The target is a GNAT family protein from Leuconostoc falkenbergense.

Target sequence: MSICTADWFANLVGKHNRLRETDDILILAIFDKNHNHIGMIDVATLARTNMAWGELGYFIHNQLWRQGFAFEALSALMPYLAGNAGFHRIEAHVALENYASQNLLKKLGFSFETVRKGFMFENNKWTDKAVFYRNLN

Starting nanobody, numbered sequentially along the chain: QVQLQESGGGLVQAGGSLRLSCAASGTTSSRYFDGWYRQAPGKQREWVAGIFDNDLIQYADFVKGRFTISRDNAKNTVFLQMNSLKPEDTAVYYCNRRPLGSVYDEEPWGKGTQVTVSS

Here is the predicted structure of the unmutated complex.
Amino acid sequence: MSICTADWFANLVGKHNRLRETDDILILAIFDKNHNHIGMIDVATLARTNMAWGELGYFIHNQLWRQGFAFEALSALMPYLAGNAGFHRIEAHVALENYASQNLLKKLGFSFETVRKGFMFENNKWTDKAVFYRNLN
Amino acid sequence: QVQLQESGGGLVQAGGSLRLSCAASGTTSSRYFDGWYRQAPGKQREWVAGIFDNDLIQYADFVKGRFTISRDNAKNTVFLQMNSLKPEDTAVYYCNRRPLGSVYDEEPWGKGTQVTVSS
Repeated sequence: MSICTADWFANLVGKHNRLRETDDILILAIFDKNHNHIGMIDVATLARTNMAWGELGYFIHNQLWRQGFAFEALSALMPYLAGNAGFHRIEAHVALENYASQNLLKKLGFSFETVRKGFMFENNKWTDKAVFYRNLN
Repeated sequence: QVQLQESGGGLVQAGGSLRLSCAASGTTSSRYFDGWYRQAPGKQREWVAGIFDNDLIQYADFVKGRFTISRDNAKNTVFLQMNSLKPEDTAVYYCNRRPLGSVYDEEPWGKGTQVTVSS
């Protein structure tokens, strides 16, 4: 199975941007070169004024985990977020026990900032999240 | 925990129609993406269609024009209307709800609902 390259990923981002209705969220499907769906990335705009601030989410289909797809796709996305999408700060909010994602984010140049207590409503309760961030420019 | 249950599969002749349902239970206040996926024997699971909490809809290229995703206004059930079915649409169909703006942890897939299209 081939994985998505940076050039191929950039073309997919261009197509999905033409389908957006507003600037509140960017949704990107990850495909390999054979057009198999690998997973999805989302970047929500948190503020556009003097912060240029976005929130990153992603998932990879579980049968495809640990094959490097997330790193390749997210690495290709970062220049687009800094340039065409105009973000300065990207945050990711990660479960405290999700060491794989925390390590992936560190490899992508994100820094741990803090733990936000009771930050997100998931599974019928408010959950704690580790806050990772990257300033793109 | 949001729990999702697929239903509506069955055996249908080529050219026929089926409507799949994905009943969600539990409470969420986060932004999310509800998706339909399918897995045929010997193949990887593939995305079919999705609908966001703000009702933005996306389809995979291979099902454009034949399938329609929709949501009950009460936001408890997501549907996949499948028309003009072909034998290659035979698969187990799964639904899943993914929180947006969160770096994903492992989520288990449900049992799915079998769709079988005979020629």

All structures and effects on binding described here are computed predictions, not measurements.

## Variant 1

T27R, L100I and D105S leave computed binding about level with the starting design, the running best. In the binder's CDR1, R27 rests on target F121 as threonine did. In CDR3, I100 keeps leucine's contacts with target I25 and D42, as expected of a similar hydrophobic side chain.

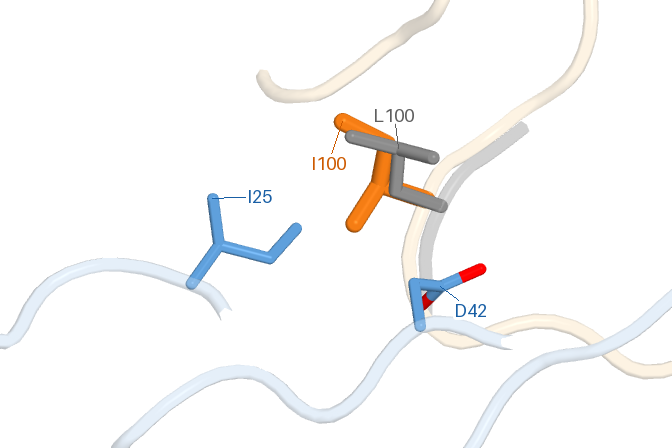
L100I beside target I25 and D42, with the old side chain gray, the new one orange and target residues blue. These views use one predicted model apiece and draw its polar contacts as dashes; a bond that most other predictions lack is treated as absent in the text.

## Variant 2

With F52W, D105G and E106K, the prediction hardly moves. The larger ring of W52 in CDR2 reaches target M40 as well as I27, and K106 finds target W65. Binder T27, however, leaves target F121.

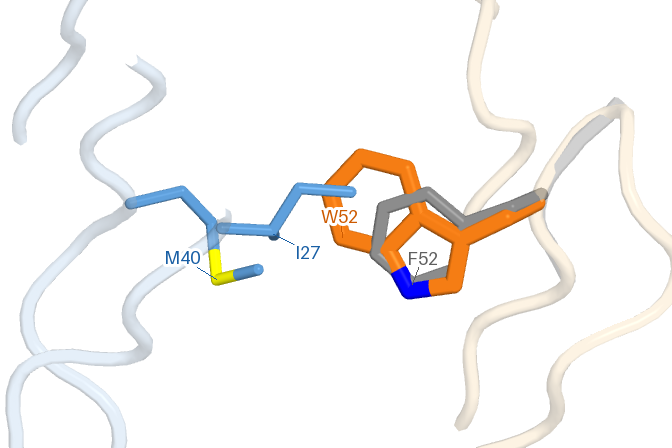
F52W near target I27 and M40, with the old binder laid onto the new pose.

## Variant 3

G101L, V103L and E106L, all in CDR3, perform much like the running best in silico. L101 keeps the backbone hydrogen bond to target D42 and adds packing on I25, V43, A44 and E55. L103 extends valine's contacts with target Y58, A92 and V94 to S101 and L105. There is evidently room for leucines, but filling it brings no net gain.

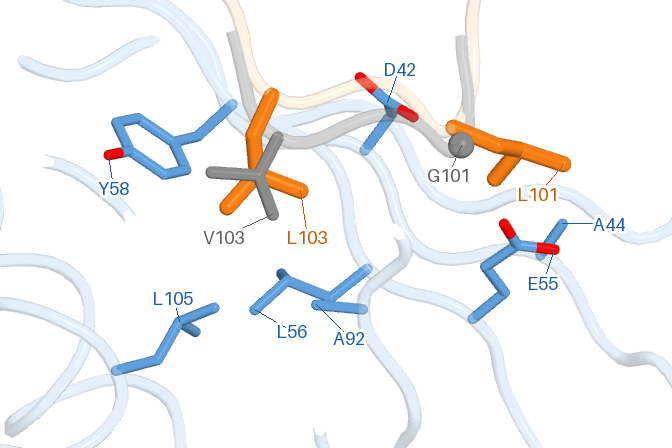
V103L and G101L among target D42, A44, E55, Y58 and A92.

## Variant 4

T28V, S29N and Y104I make no clear difference to computed binding. Binder N29 takes over from T27 against target F121. I104 gives up tyrosine's packing on target W65 but keeps its backbone-to-backbone hydrogen bond with Y58, suggesting that the ring is dispensable.

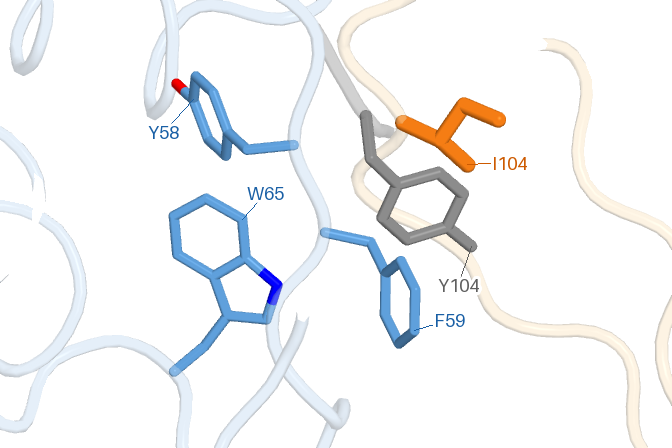
Y104I near target Y58, F59 and W65.

## Variant 5

The variant carrying F33K, L56V and V103K underperforms in silico. It has no reliable placement on the target, so its contacts are unknown. Binder F33 lay against target M40, and V103 against Y58, A92 and V94. Burying lysine's charge at either largely nonpolar site is plausibly costly, though no single change is isolated.

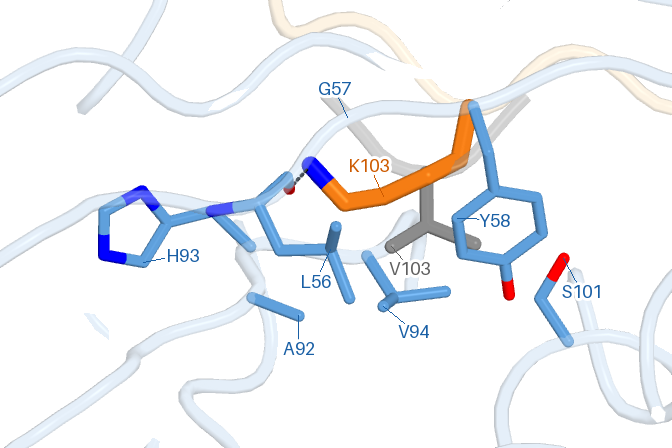
V103K with target Y58, A92 and V94.

## Variant 6

Y104E and E106R come out even in the prediction. E104 forms a salt bridge with target K129 but approaches the like-charged E122 and loses the backbone bond to Y58, effects that may offset each other. R106 only grazes target N62.

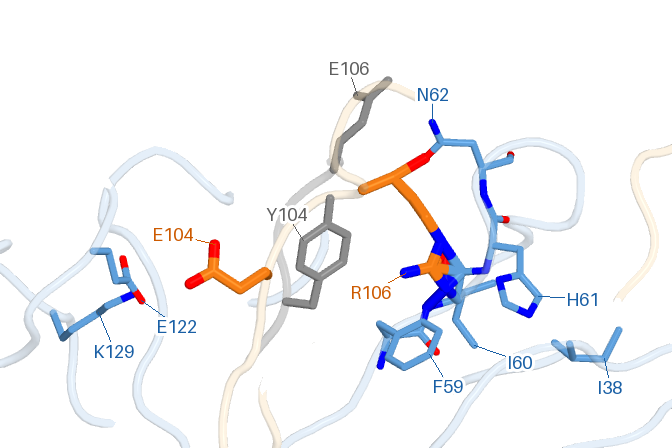
Y104E and E106R near target N62, E122 and K129.

## Variant 7

Computed binding holds steady with S29F and L100T. Binder F29 gains contact with target E122 while T27 leaves F121. The smaller T100 still touches target D42 but no longer I25. The starting design remains the running best.

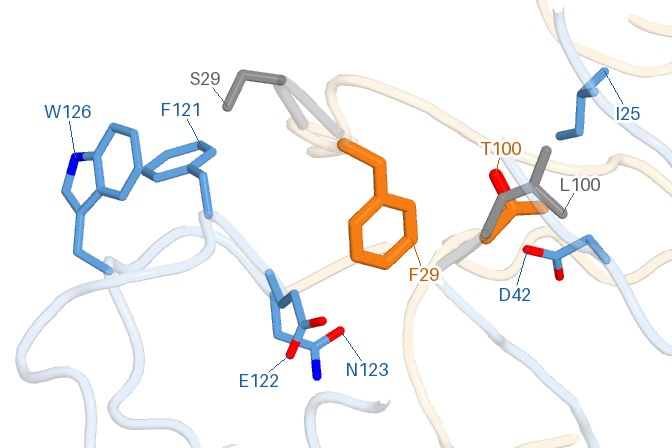
L100T and S29F with target I25, D42, F121 and E122.

## Variant 8

P99V, V103P and D105T come out ahead in the prediction, and all are carried into a new running best. P103 keeps valine's packing on target Y58, A92 and V94 and adds a backbone hydrogen bond to N98. Proline may suit this site by stiffening CDR3 while staying compact and nonpolar. T105 packs on target W65 and hydrogen-bonds to N98, which aspartate only brushed. V99 makes no lasting contact. The credit belongs to the set.

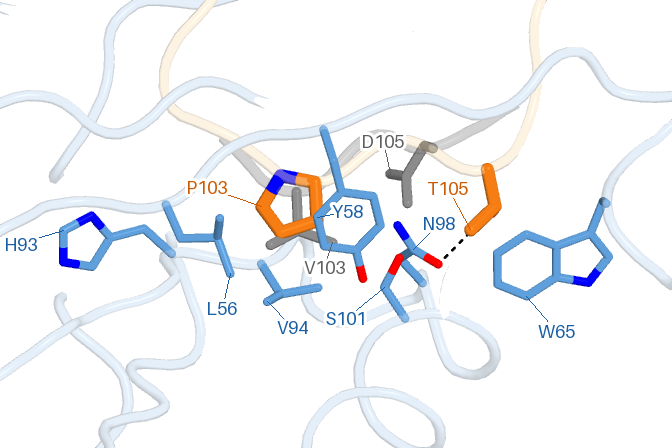
V103P and D105T near target Y58, W65, V94 and N98.

## Variant 9

Y104T, E106D and E107G roughly match the running best in silico. The binder shifts, with T104 still bonded to the backbone of target Y58. G107 loses glutamate's contacts with target F59 and H61, while D106 picks up H61 and the backbone of N62, perhaps compensating.

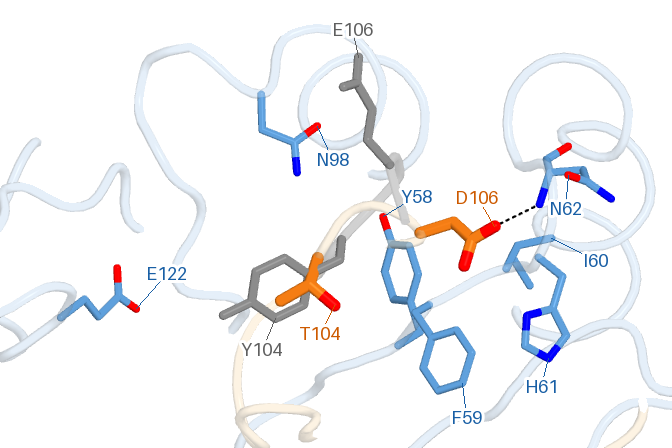
Y104T and E106D near target Y58, H61 and N62.

## Variant 10

Computed binding goes down with Q58Y and P103V. In the binder's CDR2, tyrosine loses glutamine's contact with target L19. The restored V103 touches target Y58 but no longer A92 or V94. This fits a benefit from proline, although the CDR2 change could also be responsible.

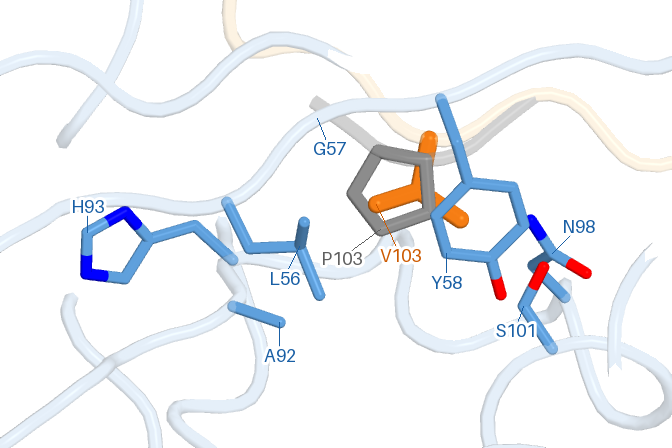
P103V beside target Y58, A92 and N98.

## Variant 11

S29F together with N54D outperforms the running best in silico and replaces it. F29 packs against target F121, an aromatic pairing where serine made only glancing contact. D54 has no persistent target contact, while binder R31 regains a salt bridge with target D24. Since S29F gave no net gain in variant 7, any benefit probably depends on the accompanying residues.

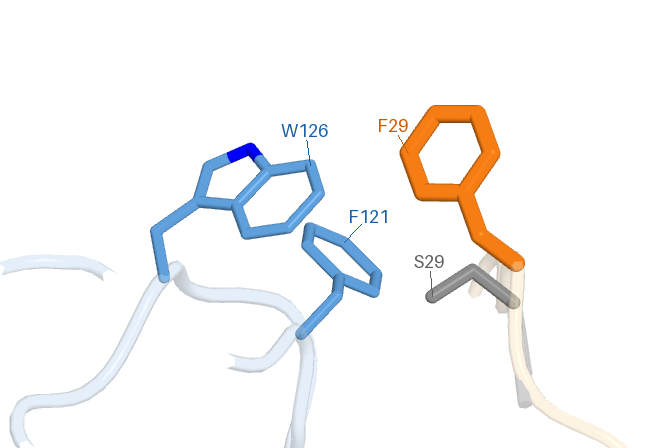
S29F beside target F121 and W126.

## Variant 12

G101M, S102P and P103M fall far behind in the prediction. No dependable pose emerges. Binder S102 had hydrogen-bonded to the backbones of target Y58 and H93 and to E122 and K129. Proline has neither a hydroxyl nor a backbone NH, making it a likely culprit, though the flanking methionines may also crowd the site.

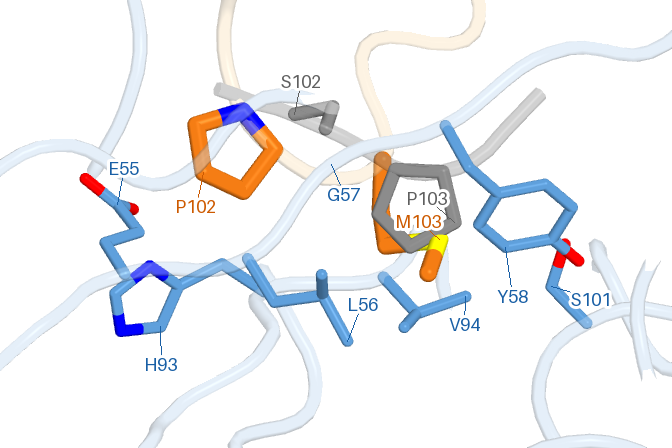
P103M and S102P near target Y58, H93 and V94.

## Variant 13

With L56Q, R98M and E107W, computed binding drops. M98 still packs on target M40 and F59 but cannot make arginine's salt bridge with D42. The polar Q56 loses leucine's hydrophobic contacts with target L19 and I27, and W107 leaves target F59. Any of these losses could contribute, though variant 9 tolerated the last.

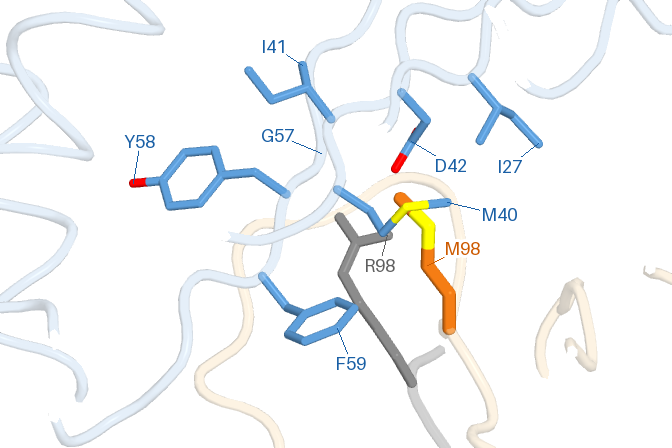
R98M among target M40, D42 and F59.

## Variant 14

D55E and Y104G leave the prediction essentially unchanged. The longer E55 in CDR2 forms a salt bridge with target R18, without evident reward. G104 keeps the backbone bond to target Y58 with no side chain at all, further evidence that this position works mainly through its backbone.

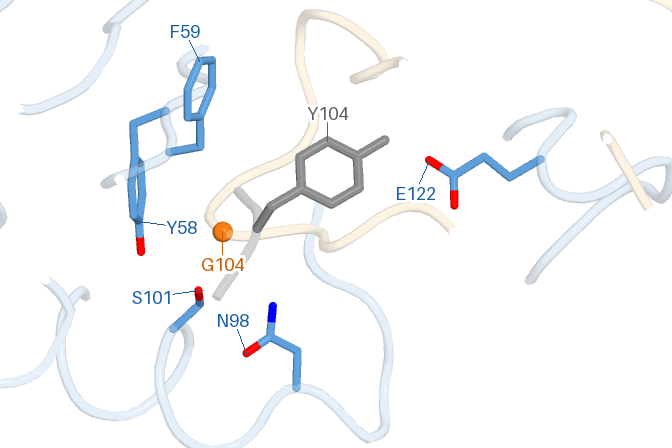
Y104G near target Y58 and N98.

## Variant 15

L100T, G101L and Y104E draw level with the running best in silico. The pose moves, yet the backbone bonds from binder 101 to target D42 and from binder 104 to target Y58 survive. T100 loses target I25, while L101 gains A44 and E55.

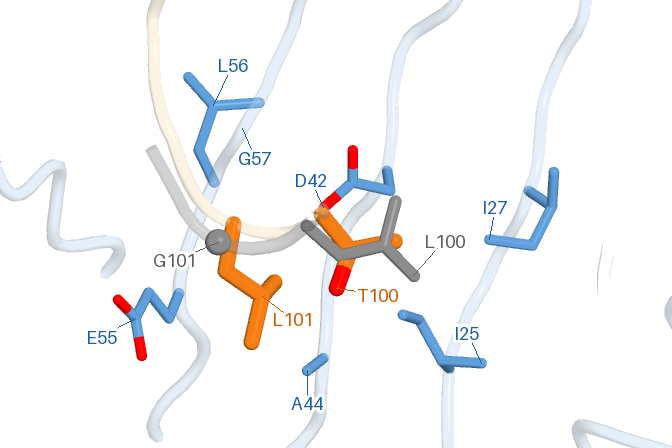
G101L and L100T near target I25, D42, A44 and E55.

## Variant 16

Computed binding goes down sharply with G26F, P103G and E106L. G103 only skims the target surface, giving up proline's packing on Y58 and V94, and binder S102 and Y104 both lose their backbone bonds to target Y58. Glycine probably leaves the site empty and the loop too flexible. F26 makes no sustained contact and E106L was tolerated in variant 3, which points toward P103G without isolating it.

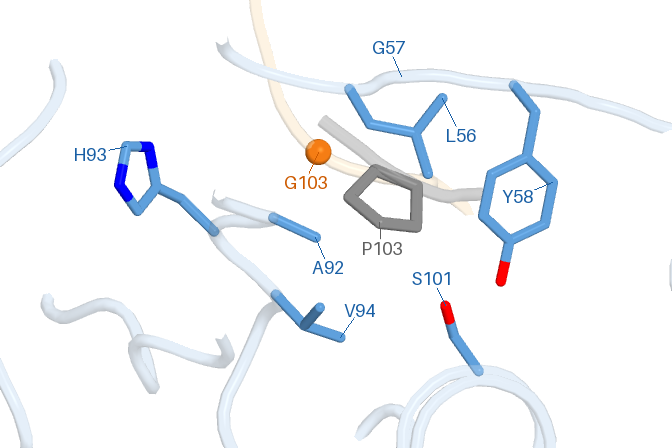
P103G with target Y58, H93 and V94.

## Variant 17

F52T, Q58V and Y104T come out ahead in the prediction and are kept. The smaller T52 nearly lets go of target I27, which binder F33 now contacts. V58 trades glutamine's hydrogen bond with target H16 for hydrophobic packing on V13, and binder L56 gains target K15. T104 preserves the backbone bond to target Y58, although binder S102 loses its own. Because Y104T brought no gain in variant 9, repacking around CDR2 is a plausible, unproven explanation.

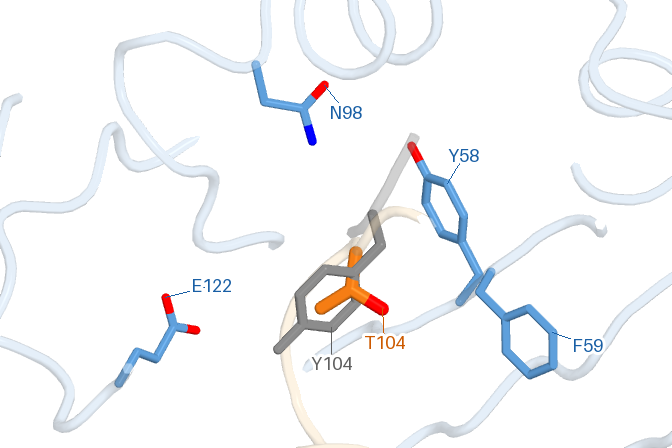
Y104T beside target Y58 and F59.

## What the predictions favor

Variant 17 is the overall best, carrying S29F, F52T, N54D, Q58V, P99V, V103P, Y104T and D105T. Its computed binding far exceeds that of the start, with moderate confidence in the modelled interface.

Final sequence: QVQLQESGGGLVQAGGSLRLSCAASGTTFSRYFDGWYRQAPGKQREWVAGITDDDLIVYADFVKGRFTISRDNAKNTVFLQMNSLKPEDTAVYYCNRRVLGSPTTEEPWGKGTQVTVSS

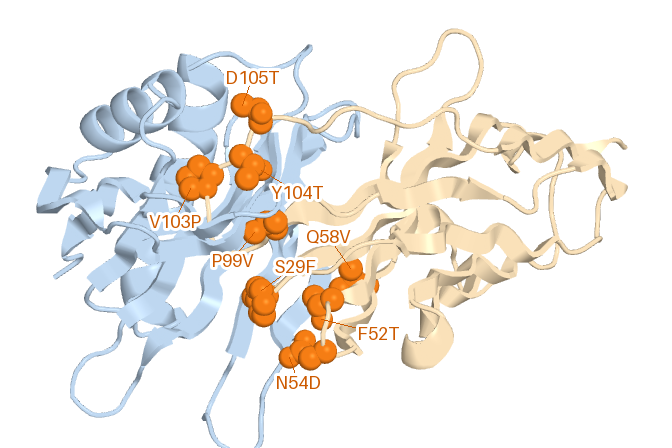
The final complex, with the target pale blue, the binder pale orange and side chains that differ from the start as orange spheres.

The predictions favor a CDR3 anchored on the target's strands. Binder 103 suits a compact nonpolar residue, preferably proline, against target Y58, A92 and V94. Binder R98 supplies a positive charge for target D42, and S102 a small hydrogen-bonding side chain for the H93 backbone and K129. Binder 101 and 104 bond through their backbones to target D42 and Y58 and tolerate different side chains.

Around this core, the favored design places aromatic F29 against target F121 and W126, and hydrophobic F33, W47, L56 and V58 over the surface formed by target V13, I27, A29 and M40.

The changes to avoid, all judged from combinations, are glycine, lysine or methionine at binder 103, proline at 102, loss of the charge at 98, polar replacements at 33 or 56, and tyrosine at 58. Extra bulk or an added salt bridge does not reliably raise computed binding.